# Mutating a minibinder against SigD

An arginine sat where the hydrophobic part of the binding site met a positively charged patch. It belonged to the target, the ECF RNA polymerase sigma factor SigD from Planctomycetota.

Target sequence: MNDDPELLRRLADGDDQALEALLIQHMPALHGFVRLRAGRQVRSREETIDLVQSVCREILVHRERFEHPTENGFKRWLYATALRKIGHRAEHWRAAKRDAARDLPDPDDKALLGAYASVCTPSRAAVAREEVARIEAAFDQLPDHYREVLVLRRIAGLDYADIAAELGKTEVNVRTILSRAMARLAEVLGEG

Starting binder, 64 residues: NDDDLYPLYYFLFLIFNLFRDDDDDDEGLSEEDKETAKRYKKRFKKLGKKLMRKFVELFEEFLR

Predicted complex (target, then binder):
Amino acid sequence: MNDDPELLRRLADGDDQALEALLIQHMPALHGFVRLRAGRQVRSREETIDLVQSVCREILVHRERFEHPTENGFKRWLYATALRKIGHRAEHWRAAKRDAARDLPDPDDKALLGAYASVCTPSRAAVAREEVARIEAAFDQLPDHYREVLVLRRIAGLDYADIAAELGKTEVNVRTILSRAMARLAEVLGEG
Amino acid sequence: NDDDLYPLYYFLFLIFNLFRDDDDDDEGLSEEDKETAKRYKKRFKKLGKKLMRKFVELFEEFLR
């Protein structure tokens, strides 16, 4: 759904609480985006949380760079940041094989992490997890550019103009890629 | 039980966002790609209904 126009106005005025509220509203989509775009290596609970936190922290730290907040502008900024963080995280995992010990959230980020945890806390509903895992595994079988367009359109909810600009493609090309990505996803999910 | 809500919510989120029909996705496609879209939309309509029924069953069990 579209962002609250009042929150976008308050964000333009430098209201930190408005920015936090916008991030919280986008948490479910950002969580799904990260898991579906980054793939299996991010899917431990800690790695998903770390990556979502890193995105939110960068948004909060660099909020002054967001000079003209509009609904599409905020989503584009958020998900462009997420794509960059996913790329950097994938390279580090392959190269470094870092220890699992990670820094805890900055105390200033505690309220945002708490809201994230309330929406995204793991549970023991094994059947629901199995269905989700099947969908996530199907995404892992998609070509990278198919997966990218699919999550930008269906999970992040960006308009075709914004996706096209982000990826350096035309809108028709993006729609063509999406159609083919969805067809491939349907094949993978239908094969069982 | 609040501890079990996350997987149910994420499952519902995926069902709602992945399998919906959106006519804007078809704008400007070639006729071949429009036929491809009709086929995957038919499959997704059936799959979405199946998964939604499963979600409802799991949610009802959760409420007990």

Every structure here was computed, and every verdict on binding came from a prediction, not a measurement.

That arginine was the target's R154. The binder met it with the end of helix 1 and an acidic loop, then ran back along the target with helix 2.

Trial 1. We begin with Y10F, N17W and F44I. Predicted affinity fell far below that of the start. F10 lacked the hydroxyl that had hydrogen-bonded to target E136, and the smaller I44 no longer reached target L185. W17 found target M1, which apparently did not compensate.

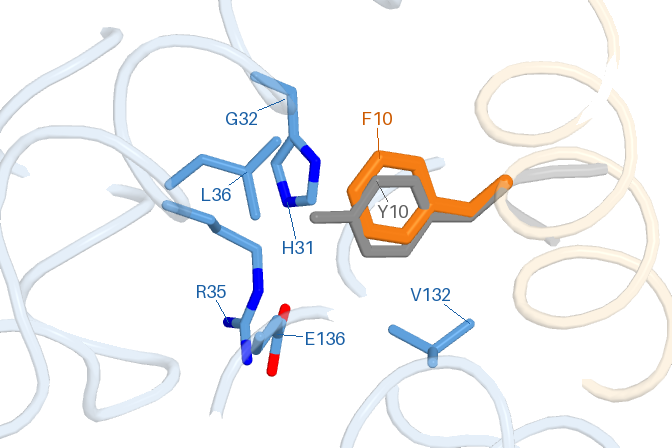
Y10F beside target H31, R35, V132 and E136, with the old side chain gray, the new one orange and target residues blue. Here and below, any dashes link polar atoms that lie close in one sampled model; some don't hold up in repeat predictions, and the text doesn't count them.

Trial 2. Y6E, L58S and E61N appeared beneficial to predicted binding. E6 kept the hydrogen bond to target H31, S58 traded leucine's packing for a hydrogen bond to the backbone of target A128, and position 61 still had no lasting partner. Binder D4 also gained a salt bridge to target R129. The added polar contacts may have helped, and this became the running best.

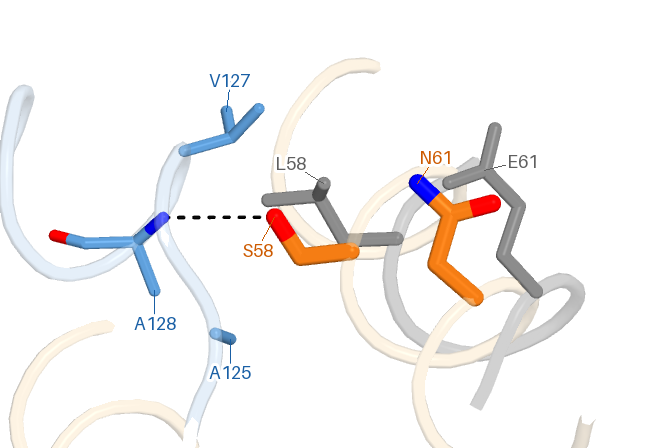
L58S and E61N, with target A125, V127 and A128.

Trial 3. Carrying D3W and F13W, the binder was predicted to bind far more weakly than the running best. W3 lost a backbone hydrogen bond to target R129. W13 met target P28, A29 and I155 just as phenylalanine had, though the larger ring may have fitted less comfortably.

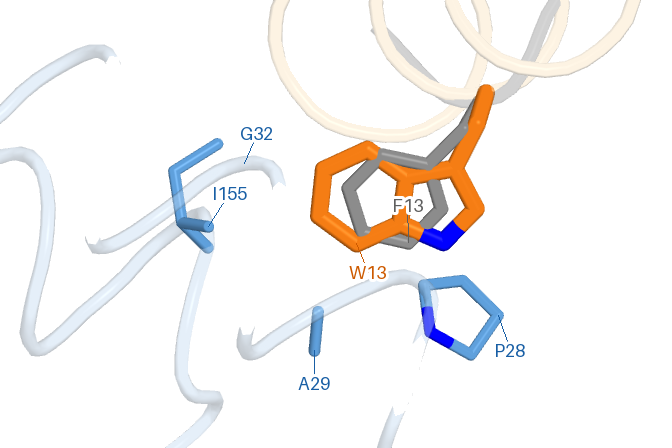
F13W with target P28, A29, G32 and I155.

Trial 4. The modeled complex suggested that L18I and L47I tightened binding. I18 stayed against target F139 and kept its backbone hydrogen bond to target R154, but left target I155. I47 rested on target L189 as before. These contacts did not explain the gain, but both isoleucines were carried forward.

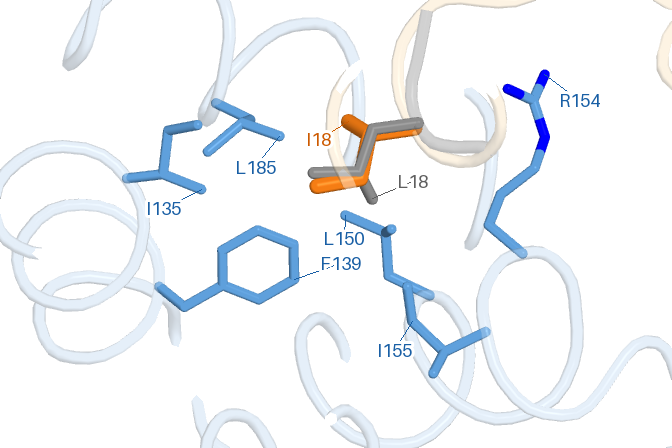
L18I among target I135, F139, R154, I155 and L185.

Trial 5. Under F13I and Y40Q, the interface was expected to become much weaker. F13 had covered target P28, A29 and I155, whereas isoleucine reached only P28. Y40 had lain along target S179, M182 and A183, whereas glutamine kept only A183. Broad rings probably covered these surfaces better.

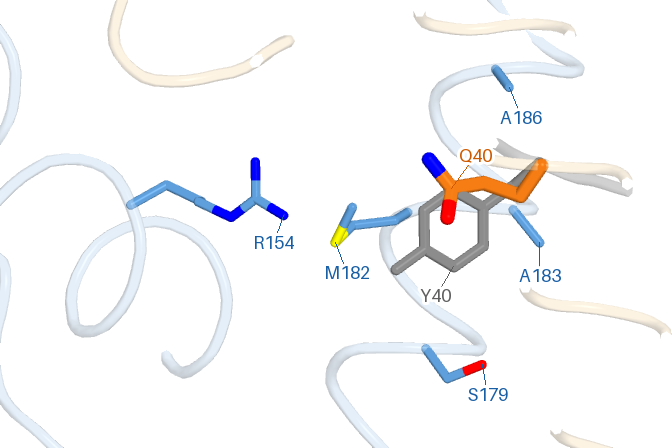
Y40Q with target S179, M182 and A183.

Trial 6. With L8W and N61L, predicted affinity stayed about level with the running best. W8 settled against target A125 and A128, which leucine had only grazed, while position 61 still just brushed target R124. The extra packing brought no evident net benefit, and neither mutation was kept.

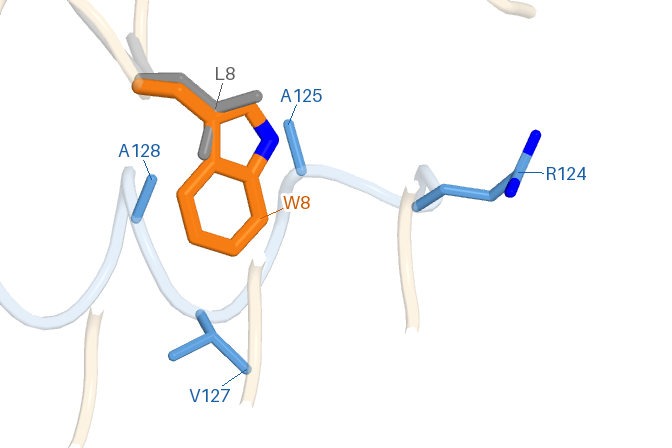
L8W with target R124, A125, V127 and A128.

Trial 7. Predicted affinity for the N61Y and L63E variant went down. Y61 lost asparagine's glancing touch on target R124, and position 63 had no stable contact before or after. So little changed at the interface that the cause remained unclear.

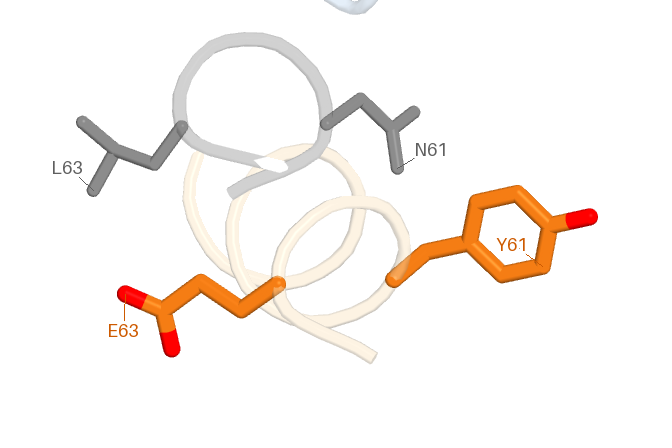
N61Y and L63E, with the old binder laid onto the new pose and no target residue near enough to draw.

Trial 8. F13N and F44I appeared highly detrimental to predicted binding. The small, polar N13 gave up the whole patch of target P28, A29 and I155, and I44 again fell short of target L185. Other binder residues picked up packing, but seemingly too little to replace the rings.

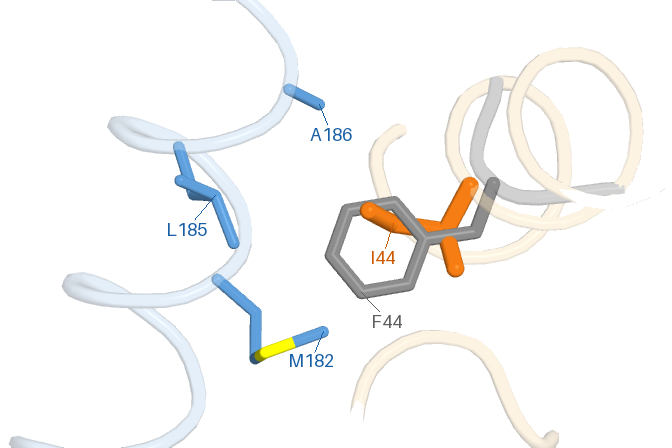
F44I with target M182, L185 and A186.

Trial 9. With R20P, Y40R and F62Y, the modeled interaction was far weaker than that of the running best. Proline, which has no backbone NH, lost the backbone hydrogen bond to target R154. R40 hydrogen-bonded to target S179 but left target M182, and Y62 lost its backbone bond to target R124. Any of these losses could have mattered.

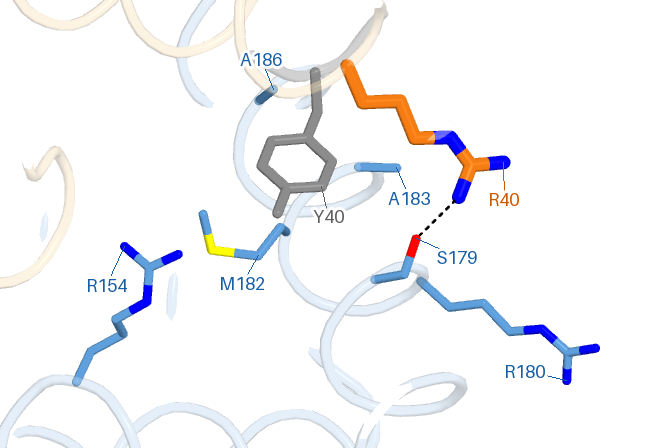
Y40R with target S179, R180, M182 and A183.

Trial 10. The model suggested that N17S and E27R loosened binding. Position 17 remained marginal to the interface. E27, however, had formed a salt bridge with target R175, and arginine put like charges side by side. Binder D24 and D25 lost bridges to target R175 and R153, respectively, so the charge reversal may have unsettled the loop.

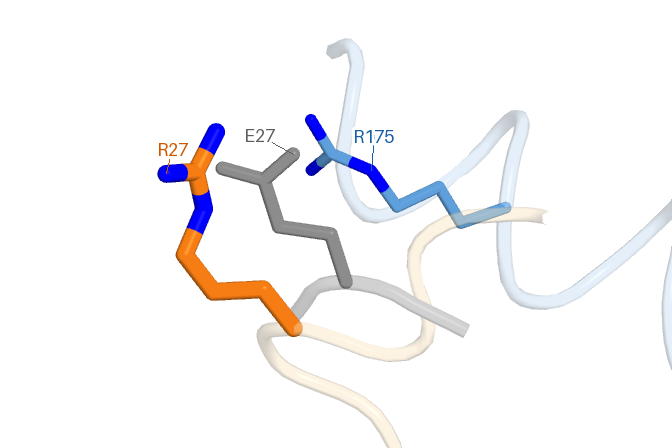
E27R with target R175.

Trial 11. Under R20V and G28F, the predicted interface became weaker. V20 lost the packing and backbone hydrogen bond at target R154. F28 leaned on target R175, but binder D24 let go of that arginine and binder D25 lost its bridge to target R153. Ring packing was probably a poor exchange for these polar links.

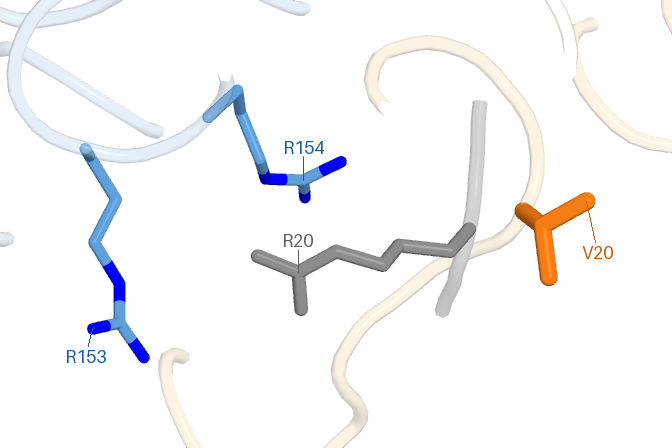
R20V with target R153 and R154.

Trial 12. D24E and F62Y roughly retained the predicted affinity of the running best. E24 kept the salt bridge to target R153, lost the one to target R175 and reached target Y160. Y62 this time preserved the backbone bond to target R124. These conservative mutations seemed tolerated together, but were not carried forward.

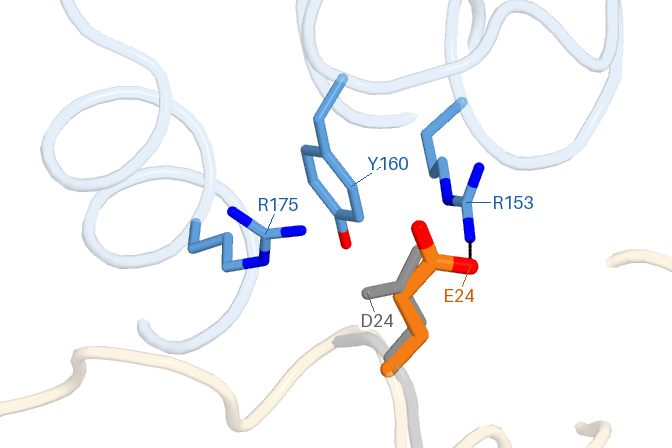
D24E with target R153, Y160 and R175.

Trial 13. Predicted affinity for the E57F and N61F variant dropped steeply. Neither new ring found a lasting partner, and binder K54 came off target E131, while binder F55 and F59 met target R124. Exposed hydrophobic groups are generally unfavorable, but the contacts did not account for so large a fall.

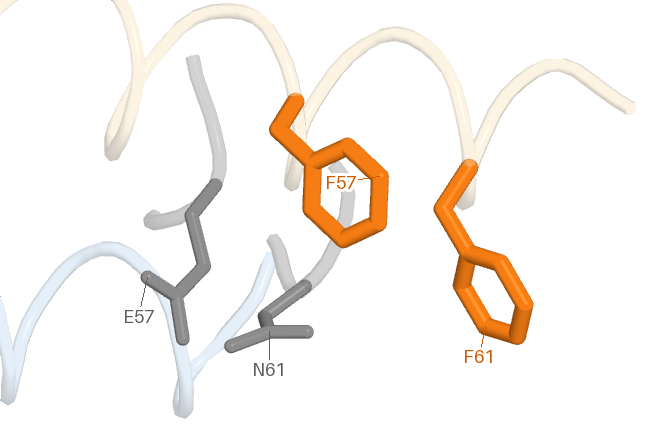
E57F and N61F, with the old binder laid onto the new pose and no target residue near enough to draw.

Trial 14. F11V, D33L and N61D appeared very harmful to computed binding. F11 had nestled against target A128, E131 and V132, a surface valine hardly reached. L33 touched target T176 but gave up the salt bridge to target R180 and the backbone bond to target S179. D61 had no stable partner. Lost bulk and lost charge were both plausible causes.

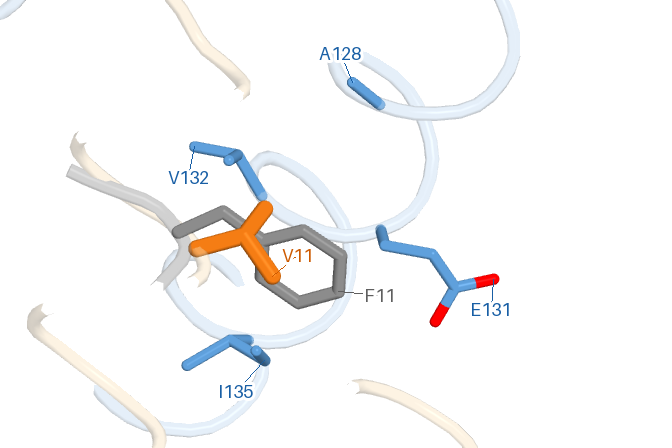
F11V with target A128, E131, V132 and I135.

Trial 15. Carrying F11W and D25F, the binder was predicted to hold the target far less tightly than the running best. W11 kept phenylalanine's contacts and added target V127. F25, by contrast, abandoned the salt bridges to target R153 and R154, the hydrogen bond to target Y160 and the packing on target L178. That made the missing carboxylate the likelier cause, though it was not tested alone.

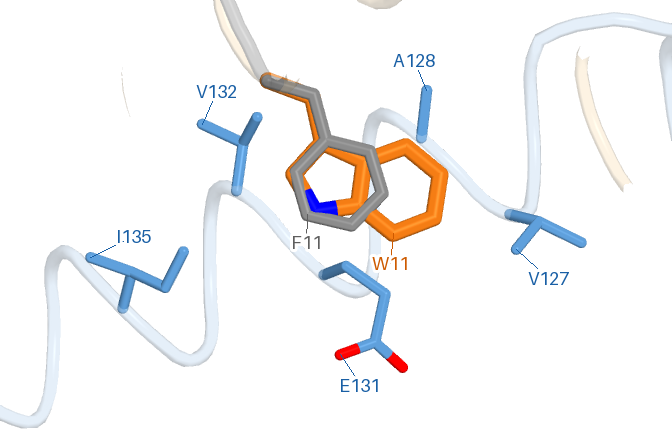
F11W with target V127, A128, E131 and V132.

Trial 16. The modeled complex indicated that R20N and D33E loosened binding. E33 kept the salt bridge to target R180 but not the backbone bond to target S179, and N20 scarcely reached target R154. Binder D24 lost its hold on target R175, and binder D25 swapped target R153 for R175, suggesting a less favorable loop arrangement.

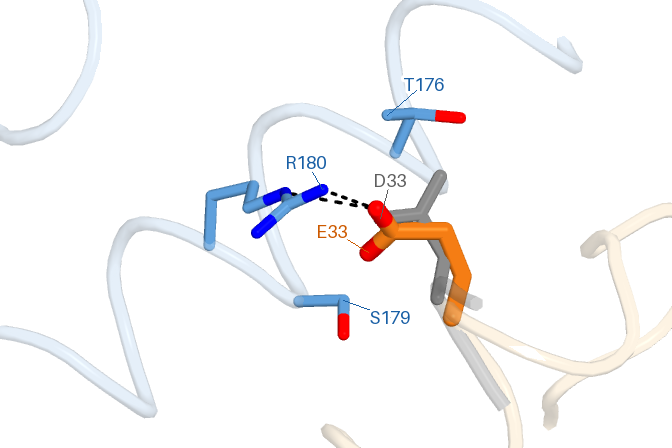
D33E with target T176, S179 and R180.

Trial 17. Under D3E and P7I, the interface was expected to become stronger. The longer E3 formed a salt bridge with target R45, as did binder E6. Proline had touched only target R129, whereas I7 also covered target A128 and V132. Charge pairing and fuller packing may both have contributed, and this became the running best.

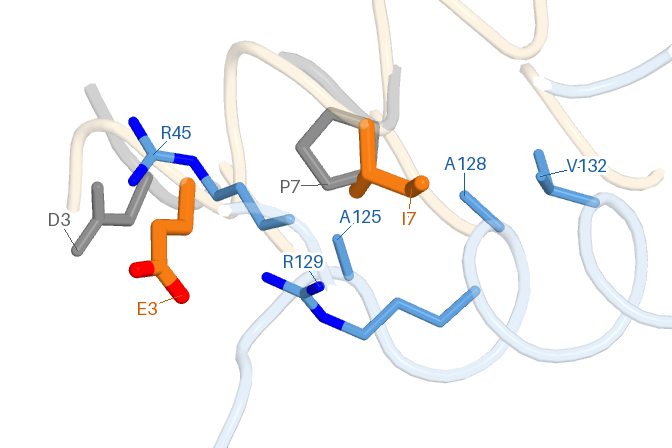
P7I and D3E with target R45, A128, R129 and V132.

Trial 18. With K54E, N61V and F62I, predicted affinity was greatly diminished versus the running best. K54 had lain against target V127 and E131, and glutamate withdrew, perhaps repelled by that acidic neighbor. V61 and I62 lost their positions' hydrogen bonds to the backbone of target R124, as did binder D4.

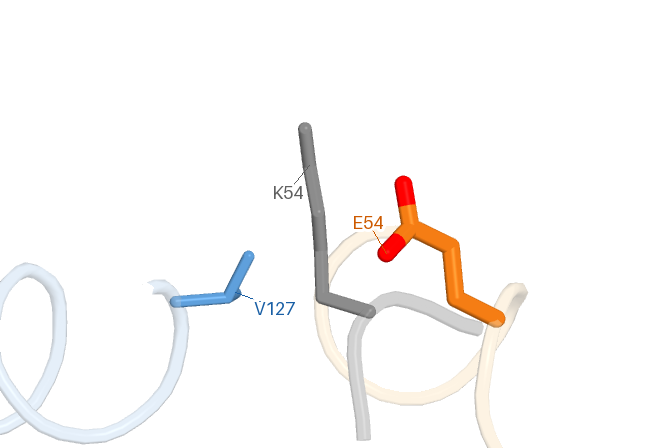
K54E with target V127, the old binder laid onto the new pose.

The best design overall came from trial 17 and carried D3E, Y6E, P7I, L18I, L47I, L58S and E61N. It was predicted to bind far better than the start, with a confidently modeled interface.

Final sequence: NDEDLEILYYFLFLIFNIFRDDDDDDEGLSEEDKETAKRYKKRFKKIGKKLMRKFVESFENFLR

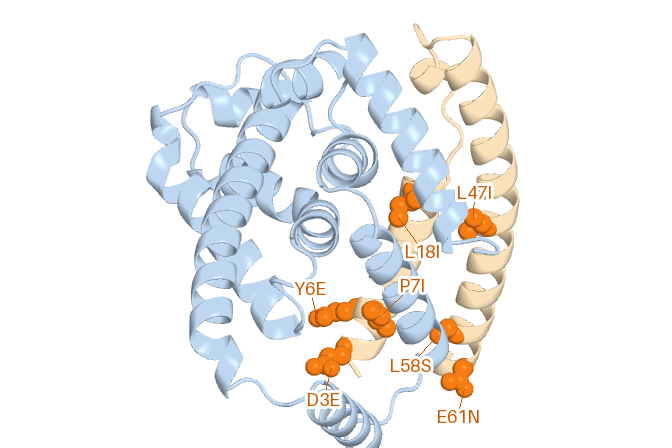
The whole final complex, with the target pale blue, the binder pale orange and side chains that differ from the start as orange spheres.

So what did this target want? Mutations always came in groups, so lessons about single positions remained inferences. The predictions favored an aromatic core on the binder: Y10 bonding to target E136, F11 against target V132, F13 across target P28, A29 and I155, and Y40 and F44 around target M182. Aliphatic side chains at binder positions 7, 14 and 18 completed that face.

Around the core, the predictions favored acids facing the target's arginines. Binder E3 and E6 paired with target R45, and binder D4 with target R129. The binder's D22, D25 and E27 served the patch of target R153, R154 and R175, and binder D33 met target R180. Binder R20 seemed worth keeping despite its charge, perhaps for its packing and backbone bond at target R154, while the small, polar S58 and N61 bonded to the target's backbone.

The predictions disfavored designs that shrank the core rings, replaced binder F11 or F13 with tryptophan, removed paired acids, reversed the charge at binder position 27 or 54, or put aromatic rings on the outer face of helix 2.